# Mutating a minibinder against a Pseudonocardiaceae glyoxalase

An exposed β-strand poses a mixed chemical problem. Its backbone offers hydrogen bonds that demand precise alignment, its nonpolar side chains need cover from water, and its charged groups need either solvent or a partner. The site on this target, a glyoxalase from Pseudonocardiaceae, presents all three within a few residues.

Target sequence: MTAEPAPTVWPALRYTDAPAALRFLVDVIGFREALVVPDDGGDIVHAELRWPEGGAVMLGSLRHTEGVHDEASPGTGVVYVVTDRVDDLYATVRSAGVEVTRELEDTDYGSHTFSMRDAEGNQWTFGTYRGAA

Starting minibinder, 71 residues: HTAPPGFRRWTFRVTVEEPDARLSVERALATPRDYLYHMRDAVEVRIASIEQIGKDGDFATFNIIAFALLR

Computed backbone of the complex, before any changes:
């Protein structure tokens, strides 16, 4: 394992069904939950997810994120995730019936990549491109 | 676990890397921050219990009950 600083940039996503989003991101996509704060009814007040290869996102339900994220609409997020396991993840996404918005491909800039849309419309791209050296 | 007068009870779970798991949780909760939306106005936080409920590799998951004194 190379040296790895704690995440300092956190995409923040709002969901109408945050419990379902949490289960999907953890169980299907492979995020690791780091913190989950439920309310009394089982909705998600706040959750923090770590990507096993580095990085993190946070999420919460609409009613628990009012005034925090300036009323951003759910389903408007766009996230790029670096991974070396693109083929395995693509197969998992396909078999789970998730909407694939860009089929698995190799790009001109050297990424092995695909894109999907989660149940609420956020766009997720997974690829091997790690940014310019 | 019953909160002291003026405190609100919170239950949540965290997953942390094993070697410092309990200490990391205690430090995070002793310094209330805006990123914990329900505790962002807390003046004081007391940990009532930390119970390990799972382990996956080097990561341990804890169920935590805490009391927060809110402004």
């Amino acid at each position: 394992m190379t040296a790895e600083p704690a995440p300092t940039v956190w995409p923040a996503l709002r969901y109408t069904d945050a419990p379902a989003a949490l289960r999907f991101l953890v169980d299907v996509i492979g995020f690791r939950e780091a913190l989950v704060v439920p309310d009394d009814g089982g909705d998600i007040v706040h959750a923090e997810l770590r990507w096993p290869e580095g990085g993190a996102v946070m999420l919460g339900s609409l009613r628990h994120t009012e005034g925090v994220h300036d009323e951003a609409s759910p389903g408007t997020g766009v996230v790029y995730v670096v991974t070396d396991r693109v083929d395995d993840l693509y197969a998992t996404v396909r078999s789970a019936g998730v909407e694939v918005t860009r089929e698995l491909e190799d790009t001109d800039y050297g990424s092995h990549t695909f894109s999907m849309r989660d149940a609420e419309g956020n766009q997720w791209t997974f690829g091997t491109y790690r940014g310019a050296a | 676990h019953t909160a002291p007068p003026g405190f609100r009870r919170w239950t949540f779970r965290v997953t942390v890397e094993e070697p410092d798991a309990r200490l990391s949780v205690e430090r995070a909760l002793a310094t209330p921050r805006d990123y914990l939306y329900h505790m962002r106005d807390a003046v004081e936080v007391r940990i009532a219990s930390i119970e390990q409920i799972g382990k996956d590799g080097d990561f341990a998951t804890f169920n935590i009950i805490a009391f927060a004194l809110l402004r």

The target strand runs from charged Arg32 and Glu33 into nonpolar Ala34, Leu35, Val36 and Val37. The binder's first strand lies alongside it, with backbone hydrogen bonds from binder Arg13 to target Val36 and from binder Thr15 to target Ala34. The Arg13 side chain also rests on Val36 and forms a salt bridge with target Glu33. Binder Phe12 covers target Leu35 and Val37, Leu36 in the binder's helix meets target Leu35, and Phe59 in its third strand lies against target Arg32.

All structures and outcomes here are computed: each verdict comes from scoring a predicted interface, with no laboratory measurement.

## Design 1: L23R/Y35F

L23R/Y35F is superior to the starting design by the score. Both positions lie in the binder's helix, and neither holds a steady target contact before or after. One mutation adds a charge and the other removes a hydroxyl, while binder Leu36 loses its packing against target Leu35. These contacts do not explain the gain, and neither mutation can be credited alone. Both are carried forward.

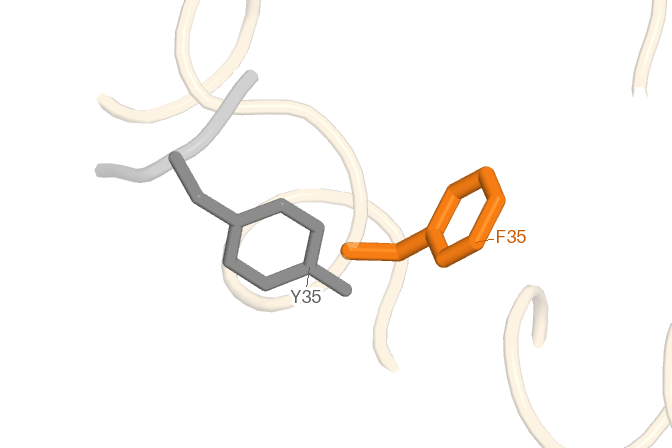
Y35F, with the old binder laid onto the new pose, the old side chain gray and the new one orange; target residues, blue in close-ups, are too distant to be drawn here. In every panel, a dashed line is a polar contact in that particular model; some don't hold up in repeat predictions, and the text doesn't count them.

## Design 2: F12H/V14F

The calculation strongly disfavors F12H/V14F relative to the best design so far. In the binder's first strand, Phe12 covers target Leu35 and Val37, while Val14 only grazes target Ala34 and Leu35. The variant cannot be placed with confidence. Histidine may be too polar for this patch, or the larger residue at 14 may crowd the paired strands.

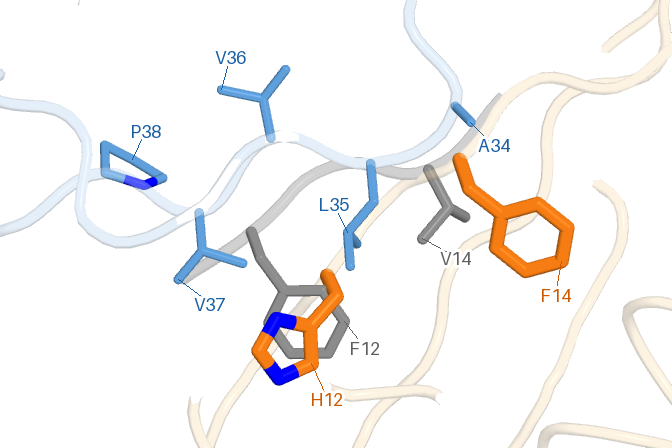
F12H/V14F beside the target stretch from Ala34 to Pro38.

## Design 3: L36I/F59G

L36I/F59G is predicted to diminish binding. Binder Leu36 only brushes target Leu35 and Val37, whereas binder Phe59 lies against target Arg32. Glycine removes that ring and tends to loosen a strand, and isoleucine suits a helix less well than leucine. Either could contribute, but the variant has no reliable pose to inspect.

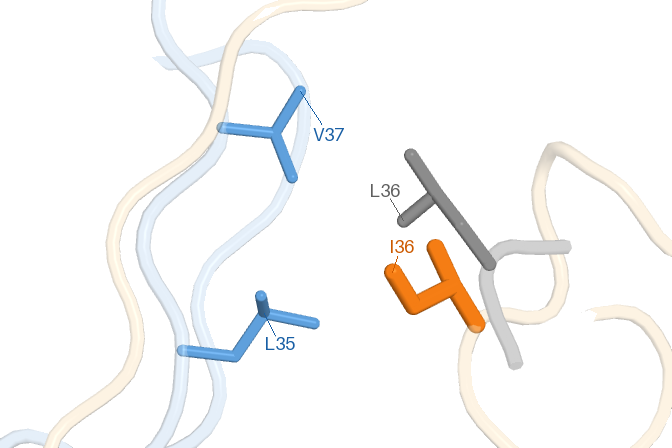
L36I with target Leu35 and Val37.

## Design 4: R40Q

By the score, R40Q is inferior to the best design so far. Arg40, in the binder's helix, has no lasting contact with the target, yet neutral glutamine leaves the binder's placement uncertain. No lost contact accounts for this result.

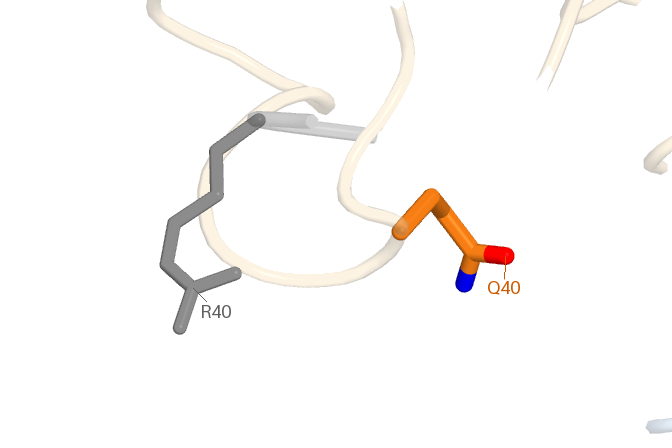
R40Q, with the variant laid onto the earlier pose and no target residue near enough to draw.

## Design 5: T15K

T15K is expected to reduce affinity sharply. Binder Thr15 forms a backbone hydrogen bond with target Ala34, and with lysine no dependable pose emerges. Lysine has the same backbone groups, so the cause is probably indirect: β-branched threonine may hold the strand in shape, or a positive charge may sit poorly near target Arg32.

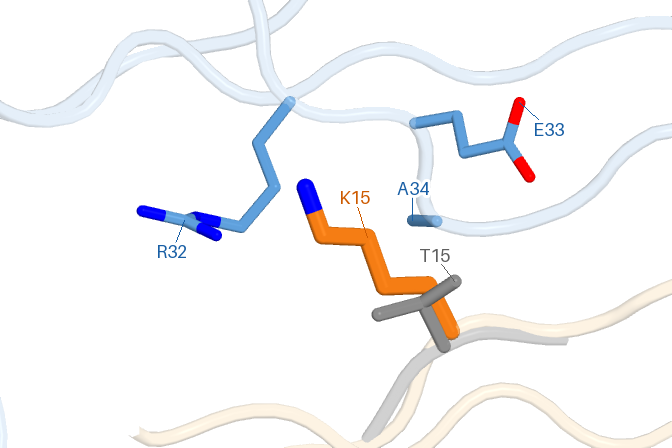
T15K laid onto the earlier pose, with target Arg32, Glu33 and Ala34.

## Design 6: R13F

R13F is heavily disfavored by the calculation. Binder Arg13 packs against target Glu33 and Val36, pairs its charge with the former and hydrogen-bonds to the backbone of the latter. The phenylalanine variant finds no convincing placement. A ring offers nonpolar surface but cannot form the salt bridge, a likely reason for the loss.

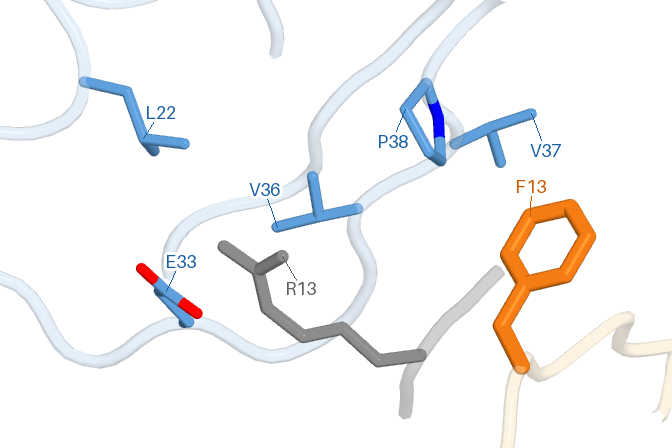
R13F among target Leu22, Glu33, Val36, Val37 and Pro38.

## Design 7: W10F/T11W

W10F/T11W leaves the score about where it was. In the binder's first strand, Phe10 gives up the contact that Trp10 makes with target Val37, while Trp11 settles against target Pro38, which Thr11 hardly reaches. Binder His38 also loses its packing with target His46. Gains and losses may cancel, and the pair is not kept.

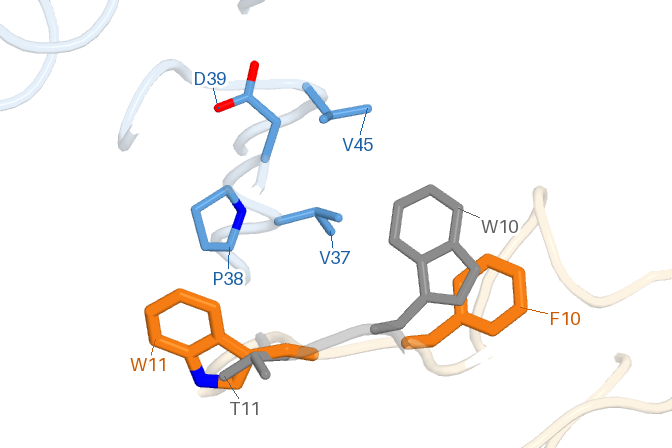
W10F/T11W with target Val37, Pro38, Asp39 and Val45.

## Design 8: R13I

With R13I, binding is predicted to diminish greatly. Isoleucine suits a strand and could in principle cover target Val36, but it cannot replace the salt bridge from binder Arg13 to target Glu33. The pose again becomes uncertain, suggesting that hydrophobic surface alone is insufficient here.

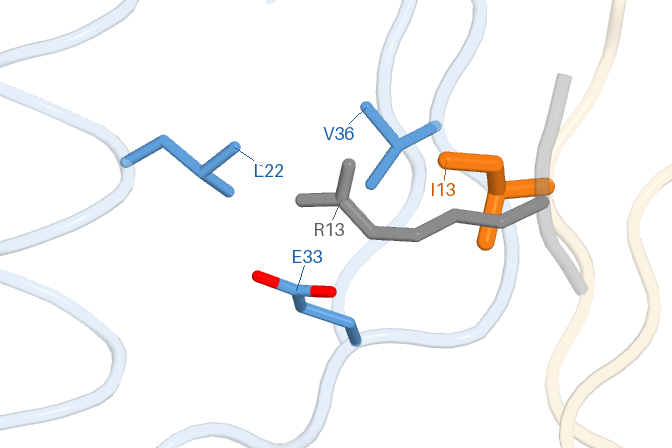
R13I near target Leu22, Glu33 and Val36.

## Design 9: P32V

P32V is predicted to boost binding substantially. Neither proline nor valine at this position in the binder's helix makes a steady target contact, but the pose shifts. Binder Thr31 now meets target Leu35, and binder Phe35, introduced earlier, packs against target Val37 and His46. In exchange, binder His38 leaves target His46, and binder Arg13 loses its packing against target Glu33 while keeping the salt bridge.

Proline lacks a backbone NH and restricts helix geometry, so replacing it may let the helix settle more closely over the nonpolar patch. P32V joins L23R/Y35F in the best design so far.

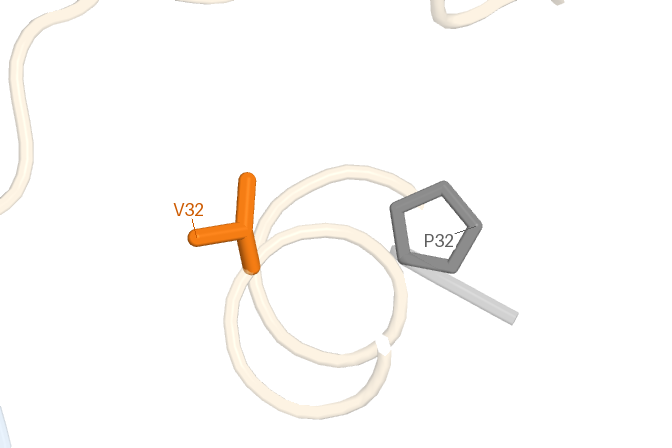
P32V, with the old binder laid onto the new pose and no target residue within drawing range.

## Design 10: F12D

F12D is far inferior by the score. Binder Phe12 rests on target Val37 in the best design so far, whereas Asp12 has no steady partner and the binder adopts a different pose. Burying a carboxylate against valine is costly, so the result fits a need for a nonpolar side chain here.

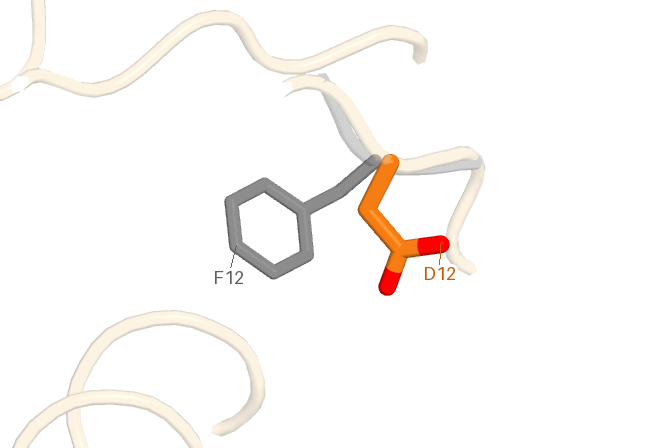
F12D, with the old binder superimposed on the new pose and no target residue close enough to show.

## Design 11: E51R

The charge reversal E51R is expected to reduce affinity markedly. Glu51, in the binder's second strand, has no persistent target contact. Arg51 reaches target Pro38, but in a different pose of the binder. The new contact probably comes at the expense of a better overall arrangement.

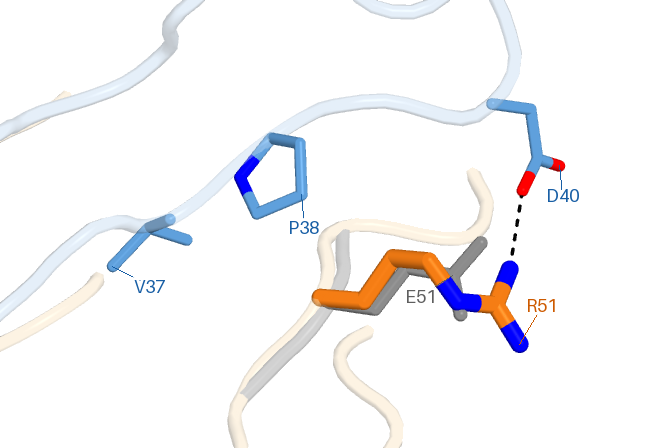
E51R with target Val37, Pro38 and Asp40, the old binder laid onto the new pose.

## Design 12: R13V

The calculation strongly disfavors R13V. In a shifted pose, binder Val13 keeps the backbone hydrogen bond to target Val36, but loses arginine's packing on that residue and its salt bridge to target Glu33. Because the backbone bond survives, this design points to the arginine side chain itself as important.

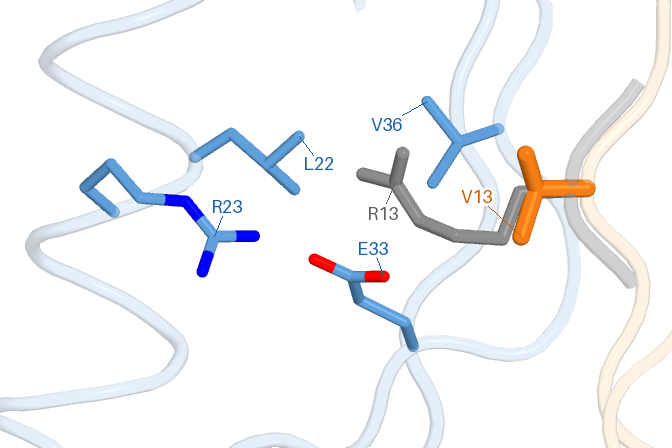
R13V with target Leu22, Arg23, Glu33 and Val36.

## Design 13: V14I/F59I

Binding is predicted to diminish steeply with V14I/F59I. Binder Val14 lightly touches target Ala34 and Leu35, and binder Phe59 lies against target Arg32. The pose changes, and neither isoleucine holds a contact. A flat ring may suit arginine better than a branched chain does, or position 14 may have little spare room; the pair cannot separate these explanations.

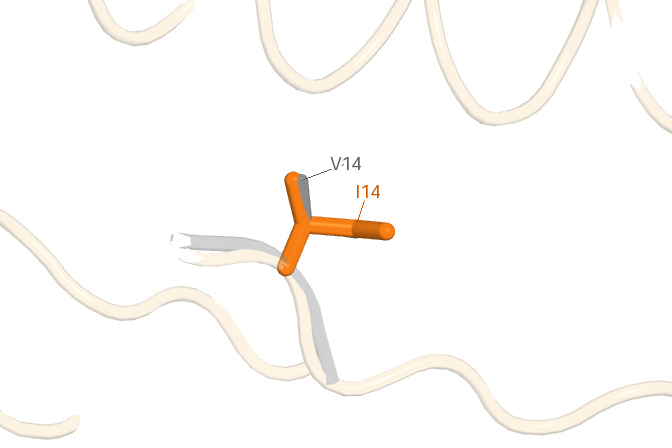
V14I, with the old binder overlaid on the new pose and no target residue near enough to include.

## Design 14: R40Q

R40Q, now made in a binder carrying Val32, is roughly neutral by the score. Binder Arg40 skims target Val45 and His64, while Gln40 keeps only the slight contact with Val45. Such marginal contacts may be worth little, and the mutation is not kept. Its unfavorable result in design 4 shows that an outcome can depend on the surrounding sequence.

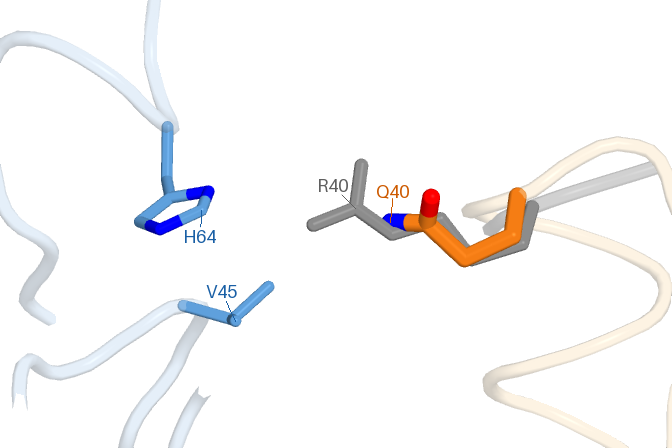
R40Q beside target Val45 and His64.

## Design 15: R13I/M39Q

R13I/M39Q scores as far inferior to the best design so far. In a different pose, binder Ile13 retains none of arginine's contacts with target Glu33 and Val36. In the binder's helix, Gln39 loses the packing of Met39 against target His46. The earlier R13I result suggests that this mutation could suffice for the loss, leaving the cost of the more polar Gln39 unknown.

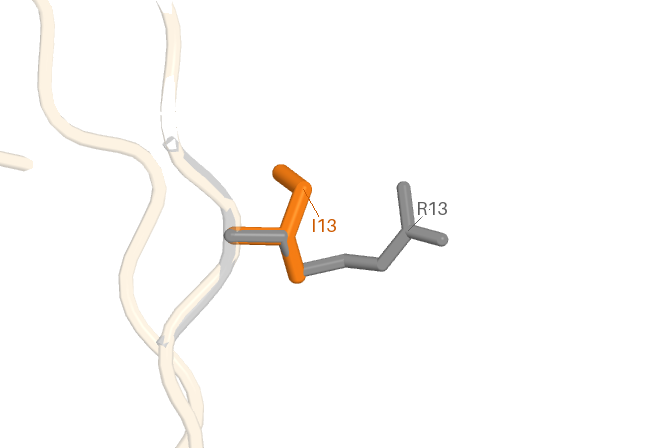
R13I, with the old binder laid onto the new pose and the target too distant to draw.

## Design 16: F35M/F59W

A large reduction in affinity is expected from F35M/F59W. Binder Phe35 packs against target Val37 and His46, whereas Met35 only grazes target Leu35 and Val37. Binder Trp59 still lies on target Arg32, as Phe59 does. The contacts suggest that flexible methionine poorly replaces the ring at 35, although the bulkier tryptophan may also carry a cost.

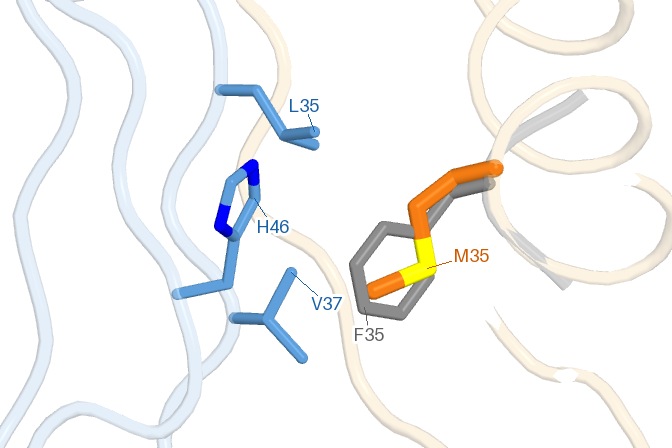
F35M with target Leu35, Val37 and His46.

## Design 17: R40E

R40E is sharply disfavored by the calculation. The light contacts of binder Arg40 with target Val45 and His64 disappear, and the binder sits differently. Since glutamine is tolerated in this same background, the added negative charge is a likelier cause than the missing arginine, perhaps through repulsion from this acidic target.

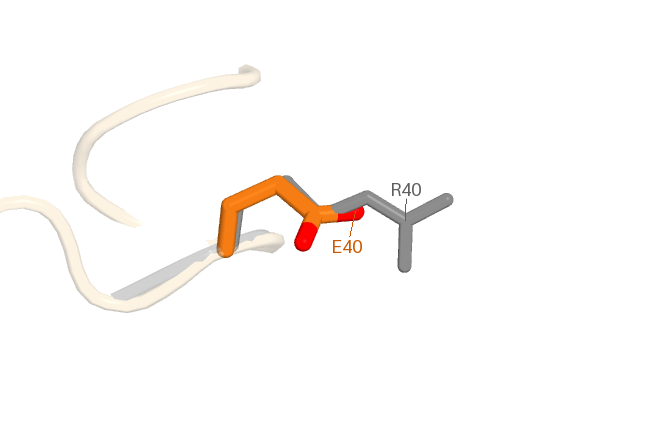
R40E, with the old binder placed on the new pose and no target residue in drawing range.

## Design 18: A21P

Predicted binding is essentially unchanged by A21P. Neither residue at this position in the binder's helix contacts the target steadily. Elsewhere, binder Asp56 gains a salt bridge to target Arg32 without a clear benefit, possibly because an exposed ion pair competes with water. The mutation is not carried forward.

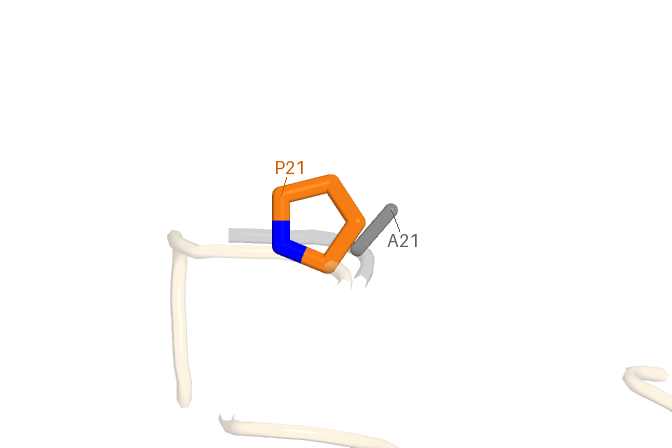
A21P, with no target residue close enough to appear.

## Design 19: R9Q/F12V

R9Q/F12V is inferior by the score. In the binder's first strand, Gln9 loses the faint contact of Arg9 with target Asp40. Binder Val12 packs against target Leu35 and Val37, where Phe12 meets only Val37. However, binder Thr31 and Met39 lose their hold on target Leu35 and His46, respectively. A local gain may thus be outweighed by poorer seating of the helix, though neither mutation is tested alone.

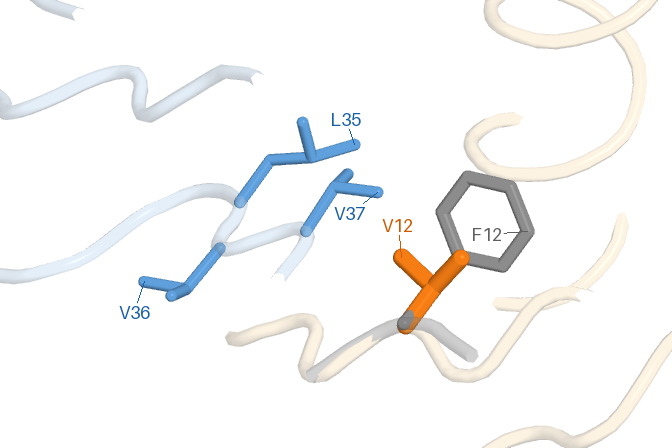
F12V with target Leu35, Val36 and Val37.

## The final design: L23R/P32V/Y35F

The best design overall is design 9, which carries L23R/P32V/Y35F. It is far superior to the start by the score, and its interface is predicted with confidence. All three mutations lie in the binder's helix.

Final sequence: HTAPPGFRRWTFRVTVEEPDARRSVERALATVRDFLYHMRDAVEVRIASIEQIGKDGDFATFNIIAFALLR

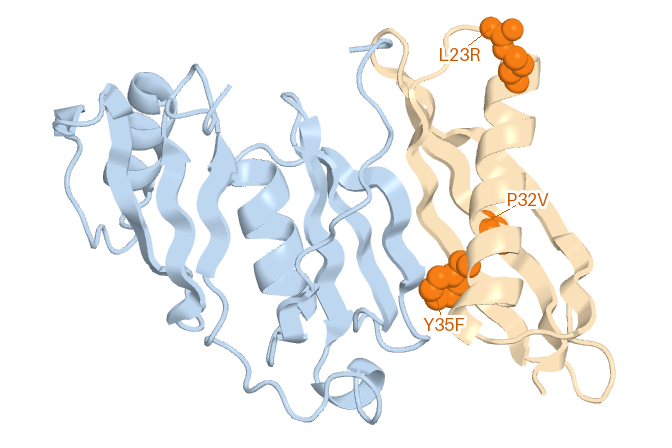
The whole final complex, with the target pale blue, the binder pale orange and the side chains changed by L23R/P32V/Y35F as orange spheres.

## What this target wants from a binder

The predictions favor a binder strand whose positions 13 and 15 pair with the backbone of target Val36 and Ala34. Arginine is preferred at 13, where it both covers Val36 and reaches target Glu33, and threonine is preferred over lysine at 15. Nonpolar side chains at binder positions 10 and 12 cover target Val37, while an aromatic ring at binder position 59 lies against target Arg32.

In the binder's helix, the calculations favor valine over proline at 32, apparently for its effect on the pose. Binder Thr31 then meets target Leu35, binder Phe35 spans target Val37 and His46, and binder Met39 also rests on His46. The side-chain preferences at binder positions 10, 35, 39 and 59 are less certain, since these change only in paired mutations.

The predictions argue against hydrophobic replacements for binder Arg13, a charged or polar residue in place of Phe12, and charge reversals at Arg40 or Glu51. More tentatively, they discourage extra bulk at binder position 14. A new contact is not enough in these models if it disturbs the way strand and helix meet the target together.